# Designing a minibinder against a Kitasatospora C40 peptidase

The target is a C40 family peptidase from Kitasatospora, or possibly one domain of it.

Target sequence: RTGGIDPSVQLMLASDPSGYLQQATSVQQATTGQAEALKGLQDQQRRLDQQKIEAAAVLASLDETTKDLNQAKADITKKLQEANTLLNTLSAADRASVVQGDGRASRDAVRVDLGTLPQAGGYAGVAVAKAMSKQGAPYHWSSAGPDQFDCSGLMVWAYRQANVSLPRTSQEQGNVGTRVPSLAEAQPGDLVIYGSDRHHVGMYIGNGMVVHAPHTGDVVKVMKADAMPVNTIRRV

The site has two parts. A helical stretch presents Leu69, Ile76, Leu80, Ala83, Leu87 and Leu90, while neighbouring loops and strands contribute Tyr139, Trp141, His199, His215 and Met228. The binder was an 80-residue design with three helices.

Starting design: QPLVITDEDRMYMDYMGRTIASLQARLKDLSENPGDDSIEVFEDIERDFQKFINSLENFIKTIKNPVTRRAFQEILAALQ

The two are predicted to dock like this:
Amino acid sequence: RTGGIDPSVQLMLASDPSGYLQQATSVQQATTGQAEALKGLQDQQRRLDQQKIEAAAVLASLDETTKDLNQAKADITKKLQEANTLLNTLSAADRASVVQGDGRASRDAVRVDLGTLPQAGGYAGVAVAKAMSKQGAPYHWSSAGPDQFDCSGLMVWAYRQANVSLPRTSQEQGNVGTRVPSLAEAQPGDLVIYGSDRHHVGMYIGNGMVVHAPHTGDVVKVMKADAMPVNTIRRV
Amino acid sequence: QPLVITDEDRMYMDYMGRTIASLQARLKDLSENPGDDSIEVFEDIERDFQKFINSLENFIKTIKNPVTRRAFQEILAALQ
Repeated sequence: RTGGIDPSVQLMLASDPSGYLQQATSVQQATTGQAEALKGLQDQQRRLDQQKIEAAAVLASLDETTKDLNQAKADITKKLQEANTLLNTLSAADRASVVQGDGRASRDAVRVDLGTLPQAGGYAGVAVAKAMSKQGAPYHWSSAGPDQFDCSGLMVWAYRQANVSLPRTSQEQGNVGTRVPSLAEAQPGDLVIYGSDRHHVGMYIGNGMVVHAPHTGDVVKVMKADAMPVNTIRRV
Repeated sequence: QPLVITDEDRMYMDYMGRTIASLQARLKDLSENPGDDSIEVFEDIERDFQKFINSLENFIKTIKNPVTRRAFQEILAALQ
């Protein structure tokens, strides 16, 4: 293993000692340079390996987050389906009870003529006239006209005829415009929001009355503005 | 005791129907149109879902007829 100098090295020392020593120094410098380059590559490889580990951990965390999101979506979807089935059963039972009983409220609704009401001007006057023109139109869930309405859909449709945009839900409609302190200060066109959860809306038309789309099985009609607990009143 | 559903109960039932349909549509749209903001969009849906549960809890307290109240409580239980 260390049994002597390589014969070719011995020959070079005998024939050109100075040349040999210079070549040996060059080989040692090249070997040292290779070792430093190898260390640099090894350090770089360790950095890349650490980055791969960190990237893999991020990808695993993202995958877990995606699975959790999909599970949460599926859970809410199932709950909504089950609740909707129960709601439809209850609605069907109510409709069956109304058919057995007297459904006179819809058939006996008095049509109110616009000319019997306080005058309103501007876009509010247009909205009132448009909403009132829809008396007798059937209530339909998620409808915003022109021939069927839910409560907030009637407001959206009527004000759109006056080039005014409203949010789609009665909850959001409870935040529009400026607050009117009471029904005594209400003016035709004001939105009257009902219930602590703002689940219903009507349009004030004057004389203590609103026009609204009440519920399934009924029609757009006029009612007393104070027939239910008022949450807020909004002037668009 | 017979089922007695008031006009206010009917208006709330239609609110429930609209809210369920809106949340279902938003969940469907989220699933069909995933994006970088999908978690934030879902968090908004989840917040509105919880607001709806709280609203229903509060409305149930106003229902006087016990058969009607039980029916609404079953809907609440399905949401929880």

Every structure here was predicted, and every verdict on binding was computed from those models rather than measured. Each variant carried one substitution and was compared with the running best, initially the starting design.

## Along the target's helical stretch

Ala71Arg changed a residue in the binder's third helix that rested against target Leu90. The swap was predicted to leave an equally good binder. Arginine kept the contact, probably through its hydrocarbon stem, while binder Arg18 lost touch with target Asp150. The starting design remained the running best.

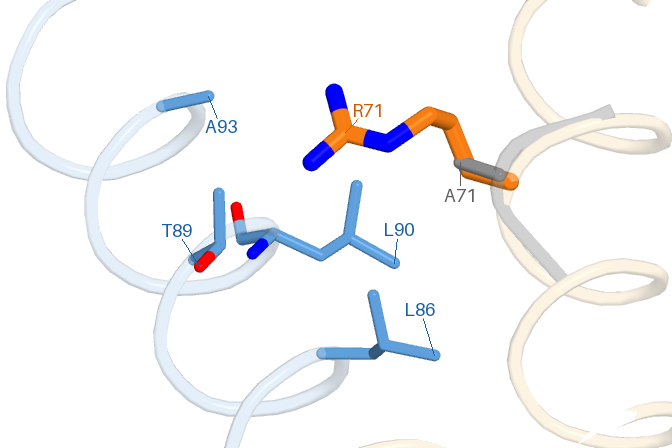
Ala71Arg near target Leu86, Thr89, Leu90 and Ala93, with the old side chain gray, the new one orange and target residues blue. The close-ups each come from a single predicted structure, whose polar contacts are dashed; the text goes by what most predictions agree on, which may be fewer bonds.

Leu79Ala shortened a side chain near the end of that helix, where it met target Ala83. On this prediction, the substitution would make binding far weaker. No reliable bound pose emerged, and the variant was dropped. Leucine may fill space beside the small target alanine, or help hold the binder's helices together.

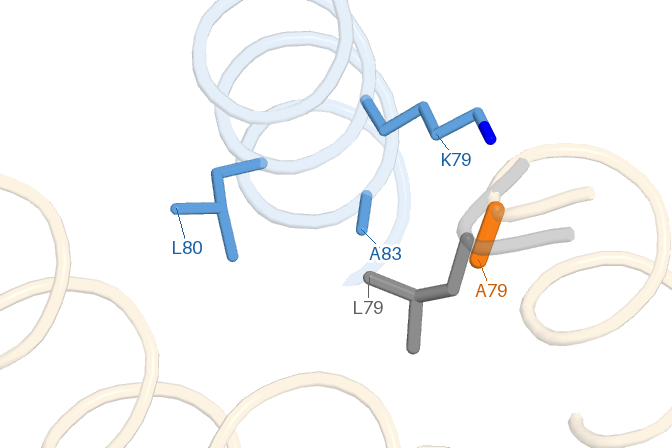
Leu79Ala laid onto the earlier design's pose, with target Lys79, Leu80 and Ala83.

Ile20Met altered a first-helix residue nestled against target Leu80, Ala83 and Asn84. With methionine, the binder appeared in the model to bind about as tightly, so isoleucine stayed. Methionine kept those neighbours and reached target Leu87, and binder Leu79 picked up target Leu80. Either hydrophobic side chain seemed adequate for this patch.

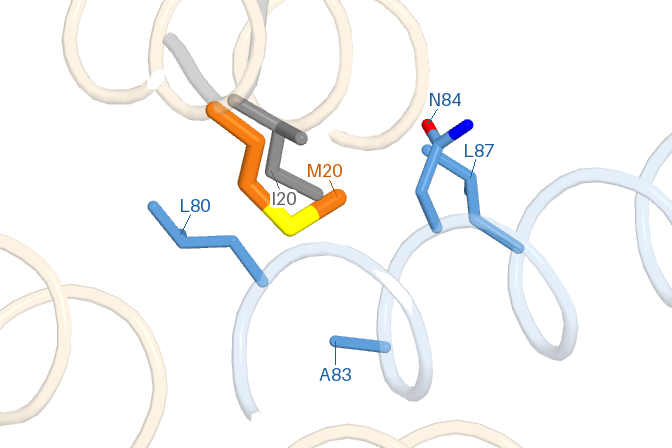
Ile20Met with target Leu80, Ala83, Asn84 and Leu87.

Glu74Arg reversed a charge on the third helix, where glutamate only grazed target Leu86. The result was expected to bind about equally well and was not kept. Arginine lay more fully against Leu86, but binder Asp7 came near the like-charged target Asp218, and binder Arg18 lost target Asp150. Charge at position 74 seemed to matter little.

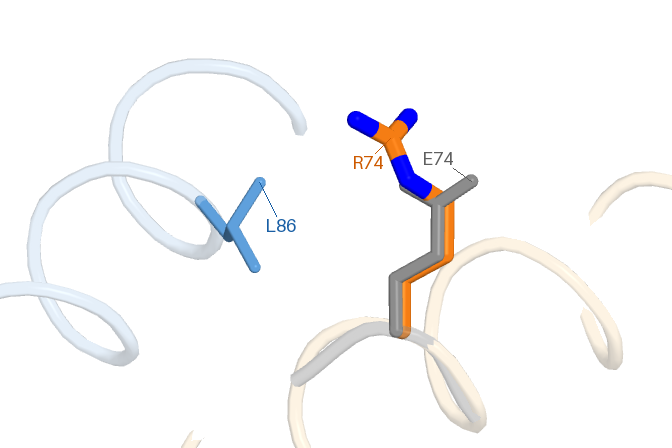
Glu74Arg beside target Leu86.

Gln24Thr replaced a first-helix glutamine that lay against target Leu80. The prediction was for much weaker binding, and glutamine was retained. The model could not place this variant with confidence. Threonine is shorter and branches close to the backbone, so it may both fall short of Leu80 and suit the helix poorly.

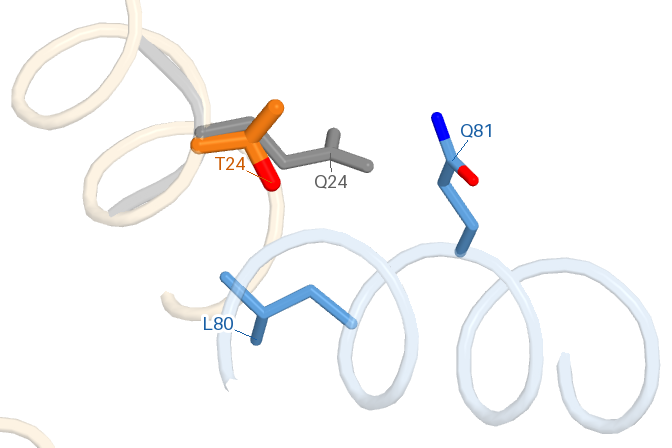
Gln24Thr laid onto the earlier design's pose, with target Leu80 and Gln81.

## Around His199 and back along the helical stretch

Tyr12Glu exchanged a first-helix ring resting on target His199 for an acid. The modelled binder held on about as tightly, and tyrosine stayed. Glutamate hydrogen-bonded to His199 but sat near the negative target Asp197, which lost its hydrogen bond to binder Ser55. The gain and the costs may have cancelled.

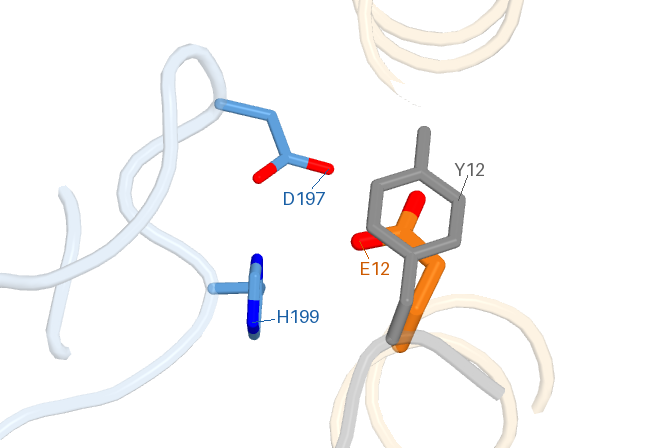
Tyr12Glu with target Asp197 and His199.

Ala78Gly removed a third-helix methyl group that touched target Glu82 and Ala83. This was predicted to leave a comparable binder and was not carried forward. Glycine only brushed target Lys79 and Glu82, suggesting that the methyl contributed little.

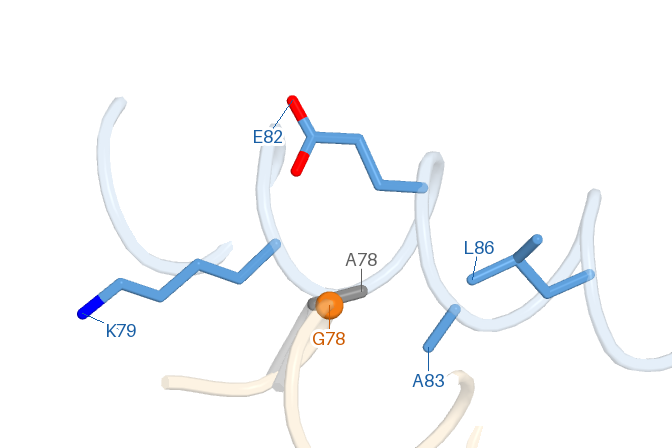
Ala78Gly with target Lys79, Glu82, Ala83 and Leu86.

Glu74Pro returned to the binder glutamate that skimmed target Leu86. By the prediction, it would make little difference to binding, and the running best stood. Proline also skimmed Leu86, while binder Leu3 and Ala71 lost contact with target Leu90. Proline usually disrupts helices, and the contacts do not explain why it was tolerated.

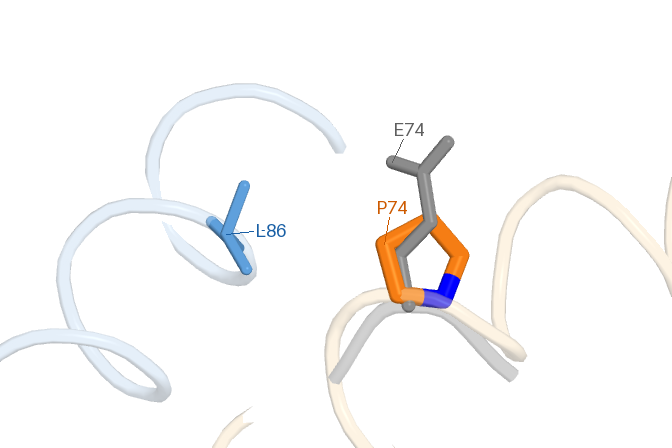
Glu74Pro beside target Leu86.

Phe49His changed a second-helix ring that lay across target Ile76, Lys79 and Leu80. Binding appeared about as tight in the model, so phenylalanine remained. The smaller, more polar histidine kept only Ile76, which binder Glu46 no longer touched. Other binder residues covering this patch may have cushioned the loss.

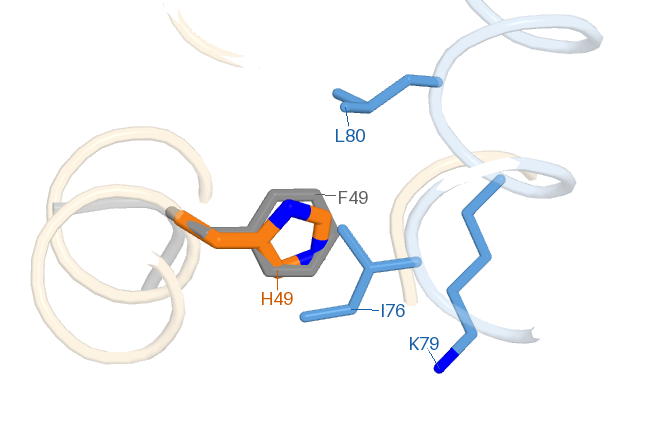
Phe49His with target Ile76, Lys79 and Leu80.

Phe59Tyr added a hydroxyl to a second-helix ring that barely reached target His199. The swap was predicted to give an equally good binder and was set aside. Tyrosine made no consistent target contact, binder Ile5 lost target Leu90, and binder Arg18 lost target Asp150. Direct contact from position 59 seemed dispensable.

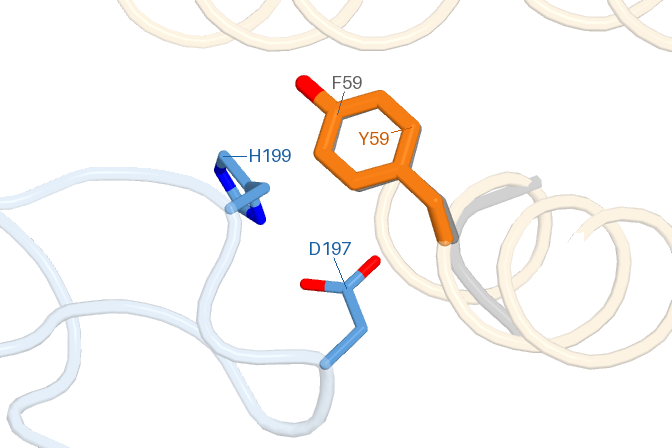
Phe59Tyr with target Asp197 and His199.

## The edges of the site

Glu8Tyr replaced a glutamate early in the first helix that made only glancing contact with target Pro229. On this prediction, the substitution would make binding stronger, and the variant became the running best. Tyrosine settled against target His199, Met228 and Pro229. A broad aromatic ring probably suits these rings and the nonpolar methionine better than a charged group that is costly to bury.

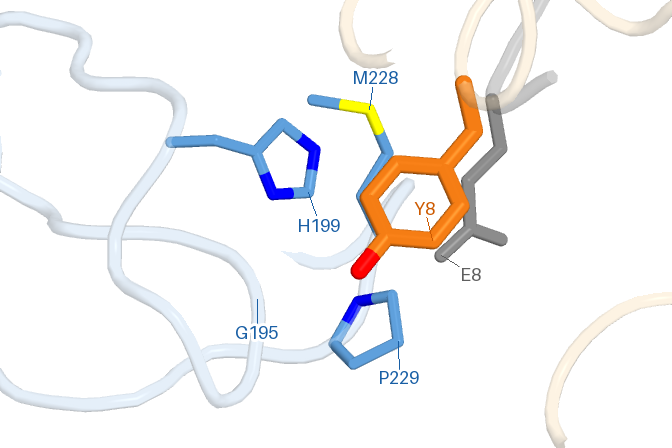
Glu8Tyr with target Gly195, His199, Met228 and Pro229.

Ile39Gln, made with Tyr8 now in place, changed a second-helix residue that lightly touched target Thr65 and Leu69. Modelled binding appeared about as tight, and isoleucine stayed. Glutamine touched the same residues just as lightly, as might be expected at a forgiving rim position.

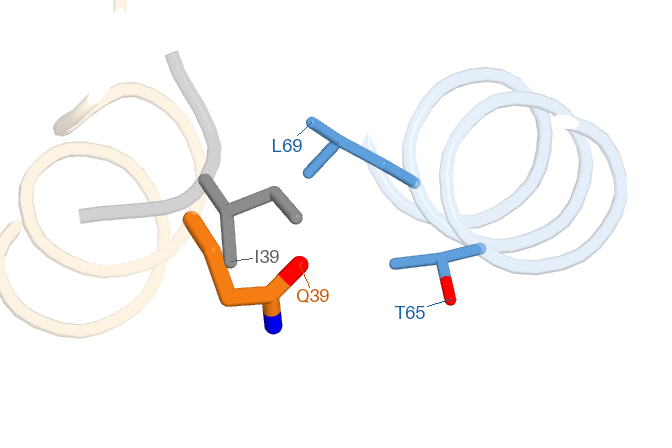
Ile39Gln with target Thr65 and Leu69.

## Between the helical stretch and the loops

Gly17Asp added a side chain to the first helix where glycine just reached target Leu87 and Trp141. It was predicted to leave a weaker binder and was rejected. Aspartate brushed target Asn84, Leu87 and Asn88 and no longer reached Trp141. It may have put a charge into a confined, partly nonpolar space without a good partner.

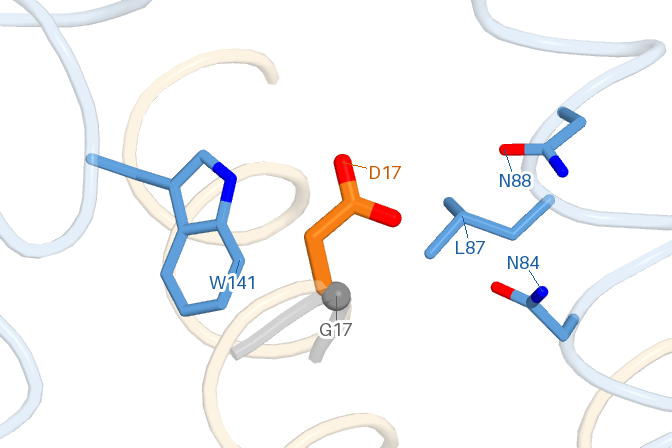
Gly17Asp with target Asn84, Leu87, Asn88 and Trp141.

Ala78Gly was tried again on the Tyr8 design, removing the methyl against target Glu82 and Ala83. Predicted binding was again little different, and alanine remained. Glycine grazed target Lys79 and Glu82 as before, and binder Ile5 lost target Leu90. The methyl seemed optional in both backgrounds.

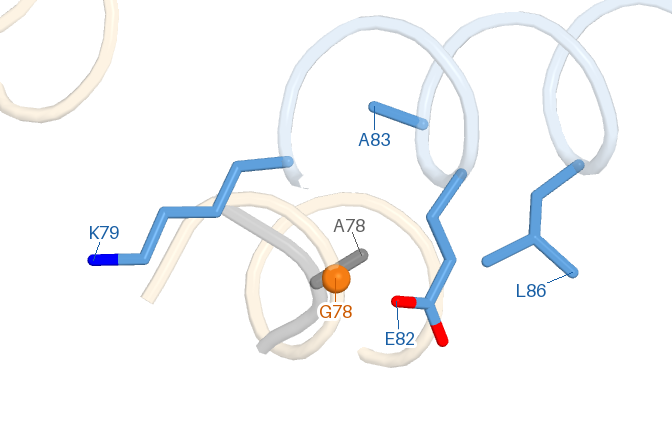
Ala78Gly in the Tyr8 design, with target Lys79, Glu82, Ala83 and Leu86.

Phe59Asn removed the binder ring that, in the running best, now rested on target His199. The modelled binder appeared to bind far less tightly and was discarded. Asparagine had no consistent target contact, although binder Arg18 gained a hydrogen bond to the His199 backbone. Tyrosine had also lacked contact, with little penalty in the earlier background, so a large ring here may mainly support the binder's own fold.

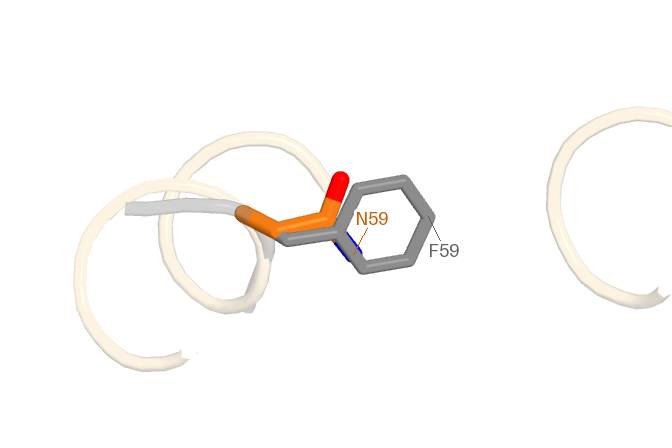
Phe59Asn with the old binder laid onto the new pose and no target residue close enough to draw.

Met16Ala trimmed a first-helix side chain lying on target Leu87. The swap was expected to leave a similarly good binder and was not adopted. Alanine scarcely reached Leu87, but binder Met13 and Ile75 also covered that leucine and may have been enough.

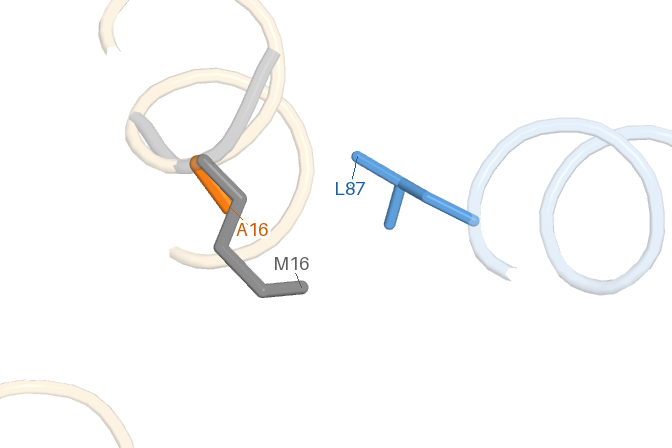
Met16Ala beside target Leu87.

Met11Ile changed a first-helix residue tucked among target His200, Pro214, His215 and Met228. The prediction was for stronger binding, making this variant the running best. Isoleucine kept the same neighbours. Binder Asp14 gained a hydrogen bond to target Tyr139, while binder Asp7 lost its hydrogen bond and packing with target His215. The stiffer isoleucine may fill the pocket with less loss of freedom, though the contacts alone do not settle the cause.

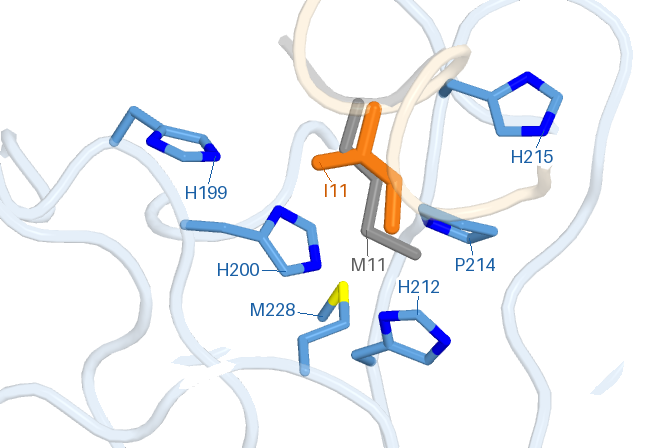
Met11Ile with target His199, His200, His212, Pro214, His215 and Met228.

## The whole interface

The best design overall carried Glu8Tyr and Met11Ile. It was predicted to bind far better than the starting design, with a confidently modelled interface.

Final design: QPLVITDYDRIYMDYMGRTIASLQARLKDLSENPGDDSIEVFEDIERDFQKFINSLENFIKTIKNPVTRRAFQEILAALQ

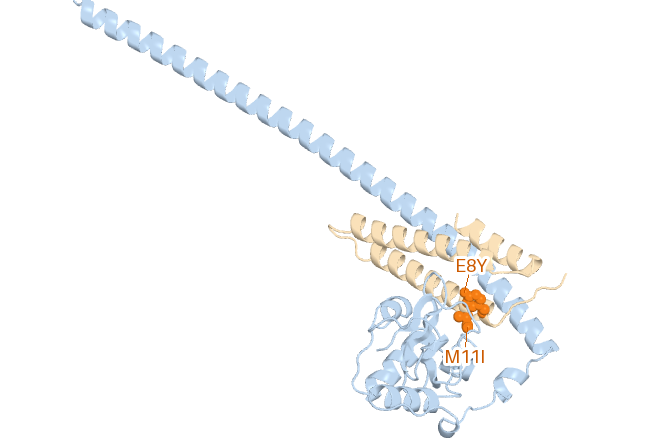
The final complex, with the target pale blue, the binder pale orange and the changed side chains as orange spheres.

Against the target's loops and strands, the predictions favor an aromatic ring at binder position 8, covering target His199, Met228 and Pro229, and a compact hydrophobic side chain at position 11. Binder Asp14 hydrogen-bonded to target Tyr139, Trp141 and Thr216, and binder Arg10 formed a salt bridge with target Asp94, although neither binder residue was varied.

Along the helical stretch, the predictions favor keeping binder Gln24 against target Leu80, binder Leu79 against target Ala83, and isoleucine or methionine at position 20. Binder positions 12, 16, 39, 49, 71, 74 and 78 tolerated the substitutions tried without a clear gain. The models argue against shrinking Leu79 to alanine, putting threonine at 24, adding an acid at 17, or trading the ring at 59 for a small polar side chain.